# Fitting a nanobody to a bacterial DUF3343 protein

A lone cysteine sits in a loop of our target, a bacterial DUF3343 domain-containing protein. It marks a site that also includes hydrophobic strand residues and a helix with a mix of greasy, polar and charged side chains. Our binder is a 113-residue nanobody.

The target sequence: MVNDQDYVAIFHSIHRVLRAEQLLKQRQVAFLLIPVPRKLTSDCGLALRIAPANLAAVFAELAGAGLLPPELYQLRGGEYVALDPEALAPSAGTT

The starting nanobody: QVQLQESGGGLVQAGGSLRLSCAASGNTSGILAIGWYRQAPGKEREFVAAITTGGNTDYADSVKGRFTISRDNAKNTVYLQMNSLKPEDTAVYYCASHGQTYWGQGTQVTVSS

Modelled complex:
Amino acid sequence: MVNDQDYVAIFHSIHRVLRAEQLLKQRQVAFLLIPVPRKLTSDCGLALRIAPANLAAVFAELAGAGLLPPELYQLRGGEYVALDPEALAPSAGTT
Amino acid sequence: QVQLQESGGGLVQAGGSLRLSCAASGNTSGILAIGWYRQAPGKEREFVAAITTGGNTDYADSVKGRFTISRDNAKNTVYLQMNSLKPEDTAVYYCASHGQTYWGQGTQVTVSS
Repeated sequence: MVNDQDYVAIFHSIHRVLRAEQLLKQRQVAFLLIPVPRKLTSDCGLALRIAPANLAAVFAELAGAGLLPPELYQLRGGEYVALDPEALAPSAGTT
Repeated sequence: QVQLQESGGGLVQAGGSLRLSCAASGNTSGILAIGWYRQAPGKEREFVAAITTGGNTDYADSVKGRFTISRDNAKNTVYLQMNSLKPEDTAVYYCASHGQTYWGQGTQVTVSS
């Protein structure tokens, strides 16, 4: 179940999403592993649900480990809005 | 609380086949994926294959085309069919739930030349 304003990060590889799960657990960053919501599609069938308060910490860890998800969505009013995961990475900006 | 039990390991000649089983028991309703990992002496444990409850699969490059992961929902069991085995596949094989909260005891696979 995805709450309004939550983020859903989609990986195209089961191995990669499981590595992301392990890393975030080791770093004690909050998230939930979920089946991909029906309105979204994914080759791997699993996704990370991330509350807004935890988004920055999650992306800092994933970017540092080379595990940025290729797709990111936010649930807004019953619809998933596509976002750019690269824009959330700490190293995505300029010097 | 989940228990995972591997079986099906053994000694096999190169080019041979083995089928490993991972039987899950206990409260498995929260498990979304089961993975196989292996560890050879003196090496780090490495990912081999994974399968989700929805049937999606993923494989390490070193085993693609030779190994097949599958599940039998009625038996609560995940299988790893290993074909065209090589001496490099020699390792203890473990199954684990996602999150790596639950691990089996491991089963030895030895591939002789």

Every structure and outcome here comes from a computer prediction, with nothing measured at the bench. Numbering runs sequentially along each chain, without an antibody scheme.

At the start, all three binding loops take part. The binder's CDR1 lies against the target's strands, CDR2 meets the loop around Cys44 and the beginning of the helix, and CDR3 reaches Glu21, Gln22 and Lys25 farther along it. Each mutant is compared with the baseline, the best design so far, and only improvements carry forward.

## Thr101Ser

Does Thr101Ser in CDR3 leave binding intact? Yes, predicted binding is essentially untouched. Threonine hydrogen-bonds to the target's Lys25, while serine only grazes it, which suggests that this bond contributes little. The baseline keeps threonine.

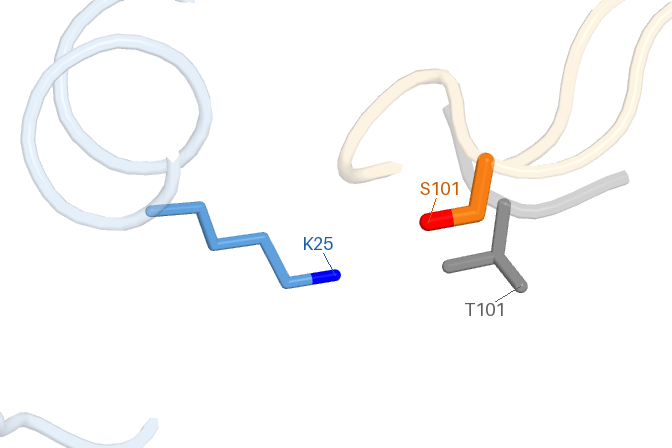
Thr101Ser, with the old side chain in gray, the new one in orange and the target's Lys25 in blue. Here and below, any dashes link polar atoms that lie close in one sampled model; the text follows the consensus of the predictions, so the two can differ.

## Gly99Asn

What does Gly99Asn in CDR3 do to binding? It weakens predicted binding. The backbone hydrogen bond at this position switches from the target's Glu21 to Lys25. The binder's His98 also loses its bond to Glu21, and its Gln100 stops resting against the target's Gln22. Adding this side chain seems to unsettle the neighbors.

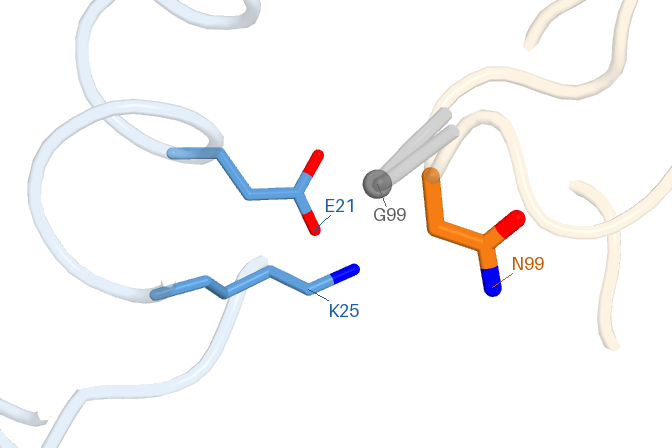
Gly99Asn beside the target's Glu21 and Lys25.

## His98Ile

Up, down or flat: where does binding go after His98Ile in CDR3? Flat, by prediction. Histidine hydrogen-bonds to the target's Glu21 and touches Leu33, whereas isoleucine settles against Leu18. The loop's other bonds to the target's Glu21 and Gln22 disappear too. The new hydrophobic contact may offset those losses, but histidine stays.

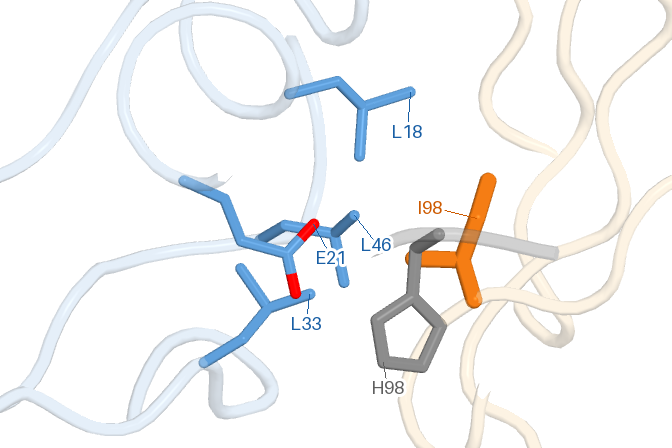
His98Ile among the target's Leu18, Glu21, Leu33 and Leu46.

## Leu32Phe

Consider Leu32Phe in CDR1. Does it raise, lower or preserve binding? It lowers modelled binding. Leucine nestles against the target's Leu33, Ile34, Pro35 and Leu46, and phenylalanine loses touch with Leu46. Both are hydrophobic, so the flat, rigid ring is probably a poorer shape for this patch.

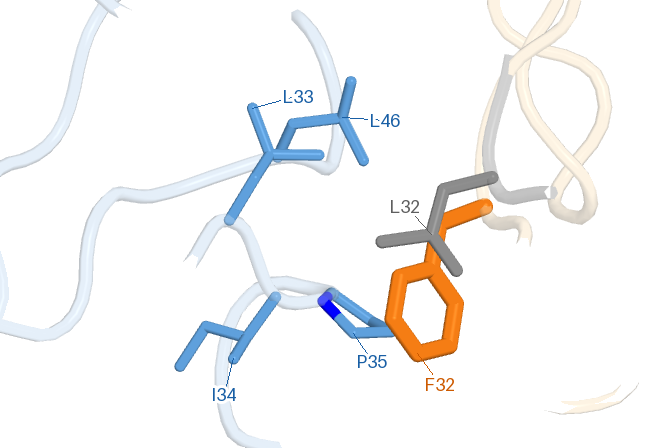
Leu32Phe with the target's Leu33, Ile34, Pro35 and Leu46.

## Asn56Leu

Is binding lost with Asn56Leu in CDR2? Yes, predicted binding declines. Asparagine hydrogen-bonds to the backbone of the target's Asp43 and leans on Cys44. Leucine keeps Cys44 and adds the target's Ile14, but its side chain cannot hydrogen-bond. Although the binder's Thr52 gains a bond to the Cys44 backbone, a polar residue appears to suit this spot better.

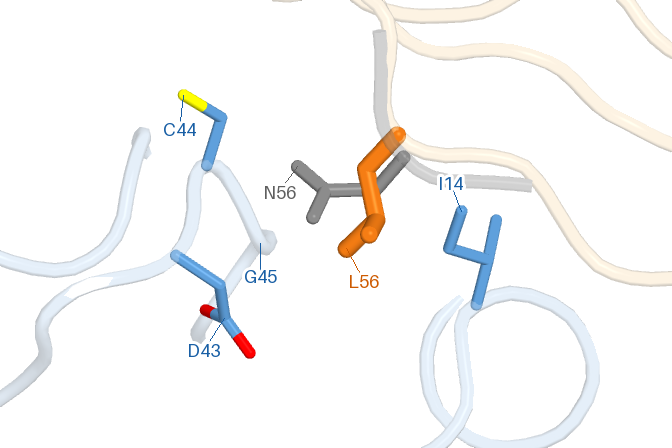
Asn56Leu near the target's Ile14, Asp43, Cys44 and Gly45.

## Thr101Gly

If you tried Thr101Gly, what would you anticipate for binding? The prediction is an improvement, and this mutant becomes the baseline. The hydrogen bond to the target's Lys25 goes, and nearby contacts rearrange. The target's Gln22 trades its bond with the binder's Gln100 for one with framework Tyr37, while the binder's His98 leaves the target's Leu33 to lie against Leu18 and Gln22.

Serine also gives up the Lys25 bond, without any benefit. The gain therefore probably comes from glycine letting CDR3 settle differently against the helix.

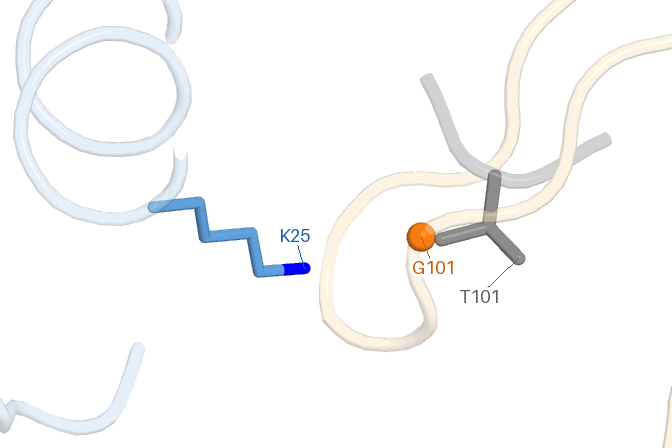
Thr101Gly next to the target's Lys25.

## Ala50Leu

Does Ala50Leu in CDR2 leave binding intact? No, it severely impairs predicted binding. Alanine just brushes the target's Ile14 and Leu18, which might look like room for a larger hydrophobic group. With leucine, however, the nanobody cannot be placed reliably on the target. Crowding is plausible, though there are no dependable contacts to confirm it.

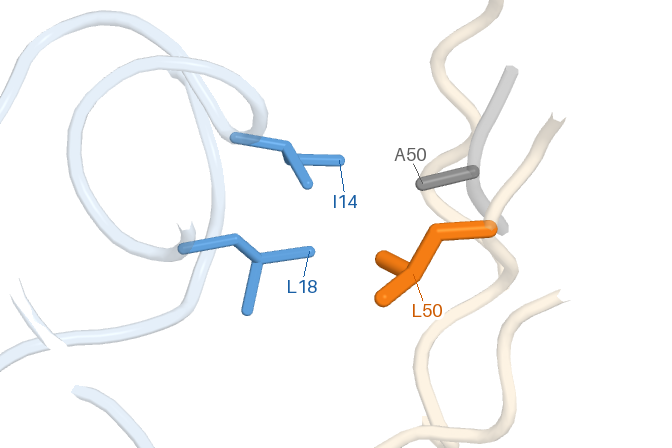
Ala50Leu with the target's Ile14 and Leu18.

## His98Leu

What does His98Leu do to binding? It sharply weakens computed binding, and no trustworthy complex emerges. In this baseline, histidine fits against the target's Leu18, Glu21 and Gln22 and hydrogen-bonds to Glu21, a polar job that leucine cannot do. Isoleucine is tolerated in the starting design, so the difference may lie in side-chain shape or in a rearranged loop that now depends more on histidine.

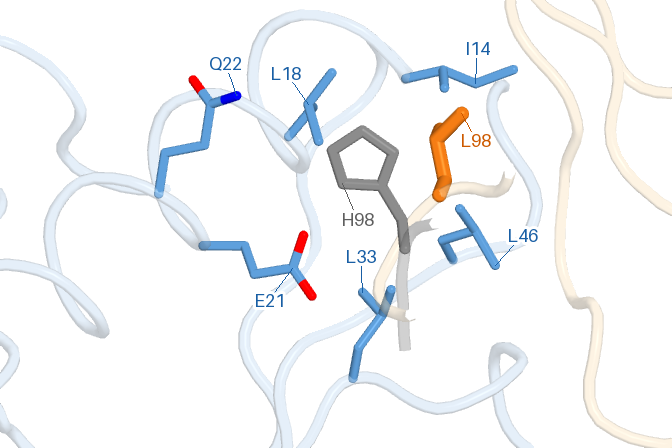
His98Leu amid the target's Ile14, Leu18, Glu21, Gln22, Leu33 and Leu46.

## Leu32Met

Is binding up, down or flat after Leu32Met? It is predicted to stay flat. Methionine reaches the same target residues as leucine, including the Leu46 that phenylalanine misses. A flexible hydrophobic chain of similar size apparently serves equally well, and the baseline keeps leucine.

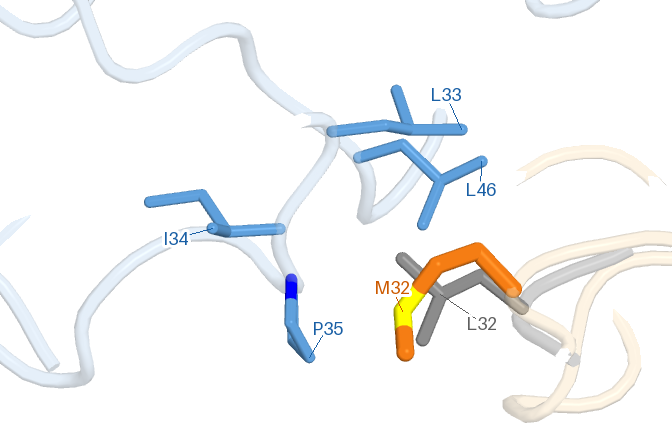
Leu32Met beside the target's Leu33, Ile34, Pro35 and Leu46.

## Gly101Arg

Take Gly101Arg. Does it raise, lower or preserve binding? It lowers predicted binding. Glycine only skims the target's Lys25, and arginine finds no lasting partner. Meanwhile, the binder's Tyr37 loses the target's Gln22, and its His98 slips from Leu18 and Gln22 back to Leu33. The long side chain seems to undo the arrangement that glycine allows.

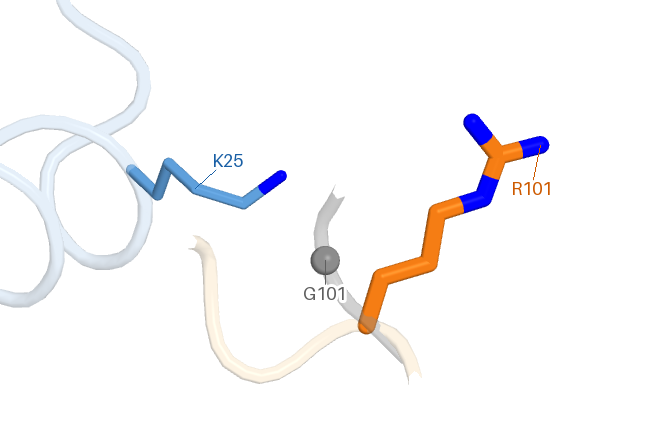
Gly101Arg with the target's Lys25.

## Gly99Arg

Does binding suffer with Gly99Arg? Yes, it is expected to decline. Glycine's backbone bond to the target's Glu21 vanishes, and arginine makes no consistent contact in return. The binder's Tyr37 and His98 both let go of the target's Gln22. New contacts elsewhere with the target's Ile14 and Leu33 apparently fail to compensate.

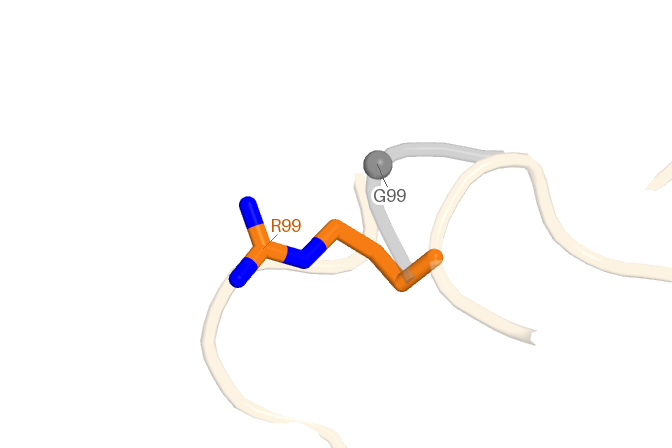
Gly99Arg, with the old binder laid onto the new pose and no target residue close enough to draw.

## Gly99Asp

What would you expect for binding if you tried Gly99Asp? The prediction is a steep decline. Aspartate exchanges the backbone bond to the target's Glu21 for a salt bridge with Lys25, and the binder's Gln100 regains its bond to Gln22. But the binder's Tyr37 loses that same glutamine, and its His98 no longer sits snugly against Glu21 or Gln22. A salt bridge seems poor payment for disturbing the fit along the helix.

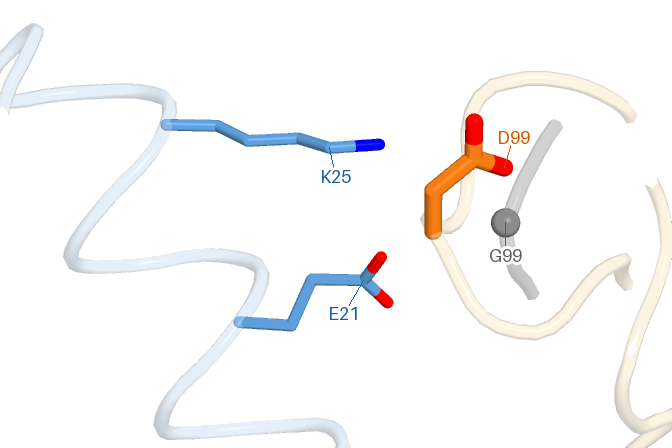
Gly99Asp near the target's Glu21 and Lys25, with the old binder laid onto the new pose.

## Gly99Pro

Does Gly99Pro leave binding intact? Yes, and it improves predicted binding, making this mutant the baseline. The backbone hydrogen bond moves from the target's Glu21 to Lys25, and the proline ring rests on the target's Leu33. No contacts are lost elsewhere.

Asparagine makes the same backbone switch and fares worse, so that bond alone is an unlikely explanation. Proline probably helps by adding hydrophobic contact while holding the loop in a shape that suits its neighbors.

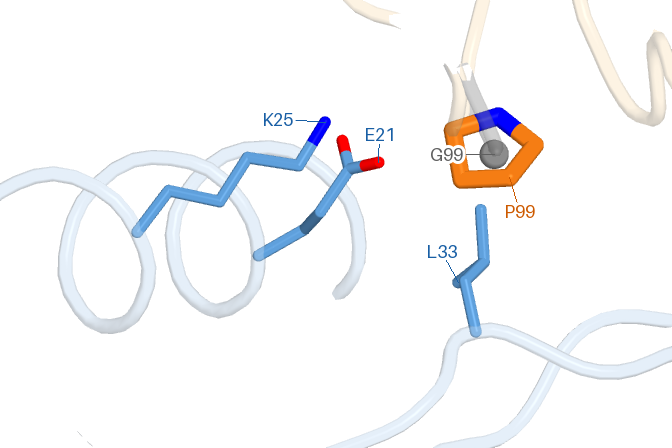
Gly99Pro with the target's Glu21, Lys25 and Leu33.

## Pro99Val

What does Pro99Val do to binding? It weakens modelled binding. Valine gives up proline's contact with the target's Leu33 and its backbone bond to Lys25. The binder's His98 takes over both, but it and Tyr37 lose the target's Gln22. Since valine is also small and hydrophobic, proline's advantage likely depends on its ring geometry.

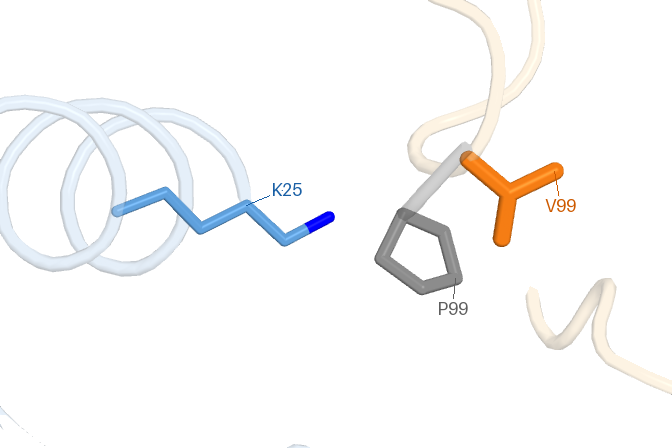
Pro99Val near the target's Lys25, with the old binder laid onto the new pose.

## Thr57Ile

Up, down or flat: how is binding after Thr57Ile in CDR2? Flat, as computed. Both side chains scarcely reach the target's Ile14, so swapping a polar group for a greasy one probably has little to act on. Threonine stays.

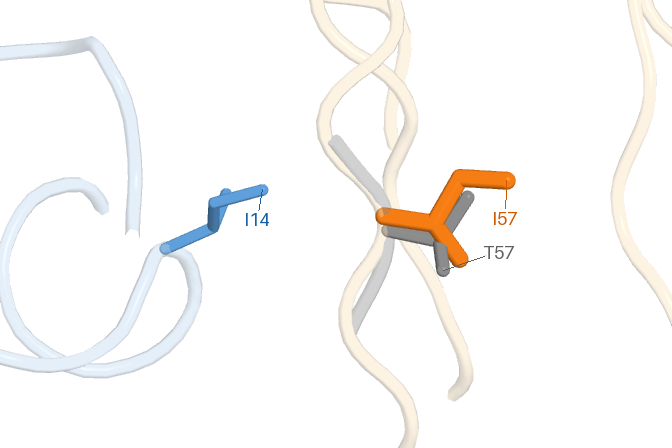
Thr57Ile beside the target's Ile14.

## Asp58Leu

Consider Asp58Leu in CDR2. Does it raise, lower or preserve binding? It lowers predicted binding drastically, leaving no reliable bound arrangement. Aspartate hydrogen-bonds to the target's Ser13 and to the backbone of Ile14 and His15. The first turn of a helix exposes backbone NH groups and carries a partial positive charge, a natural home for a carboxylate. Leucine cannot cap the helix this way, which likely explains the loss.

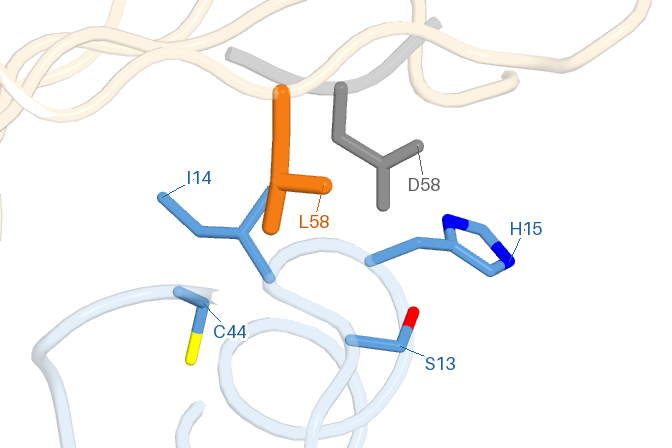
Asp58Leu among the target's Ser13, Ile14, His15 and Cys44.

## Gly101Arg alongside Pro99

Is binding lost with Gly101Arg now that the binder carries Pro99? Yes, predicted binding declines here too. Where glycine hardly meets the target, arginine now forms a salt bridge with its Glu21, but also comes close to its positively charged Lys25. The binder's Tyr37 and His98 again lose the target's Gln22, and His98 fits less closely against Glu21. Repulsion and lost contacts may together outweigh the bridge.

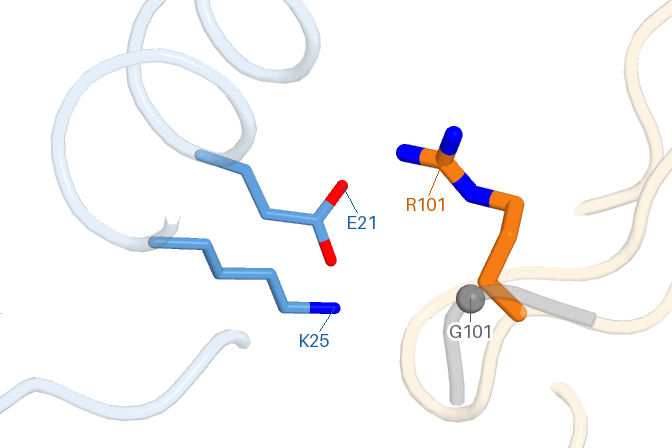
Gly101Arg with the target's Glu21 and Lys25.

## Gly99Pro/Thr101Gly

The best design overall carries Gly99Pro/Thr101Gly, both in CDR3. It is predicted to bind better than the starting nanobody, and its interface is modelled with confidence.

Its sequence: QVQLQESGGGLVQAGGSLRLSCAASGNTSGILAIGWYRQAPGKEREFVAAITTGGNTDYADSVKGRFTISRDNAKNTVYLQMNSLKPEDTAVYYCASHPQGYWGQGTQVTVSS

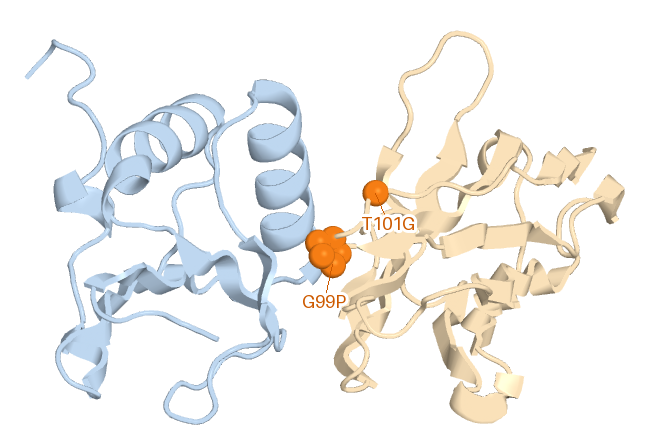
The whole Gly99Pro/Thr101Gly complex, with the target in pale blue, the binder in pale orange and the changed side chains as orange spheres.

## What this target wants

At the beginning of the target's helix, the predictions favor a capping aspartate at binder position 58 and a small alanine at 50. Around them, the binder's Phe47 meets the target's His15, its Thr52 spans Ile14 and Leu46, and its polar Asn56 lies against Cys44. The hydrophobic strand patch suits leucine or methionine at binder position 32 better than phenylalanine.

Farther along the helix, the favored binder has His98 to combine packing with a hydrogen bond to the target's Glu21, Pro99 to rest on Leu33, and Gly101 to leave room. This arrangement comes with a bond from the binder's Tyr37 to the target's Gln22, which several weaker mutants lose.

The predictions argue against leucine at binder positions 50, 56, 58 and 98, against asparagine, aspartate, arginine or valine at 99, and against arginine at 101. In these models, preserving the way CDR3 sits on the helix is worth more than adding a salt bridge.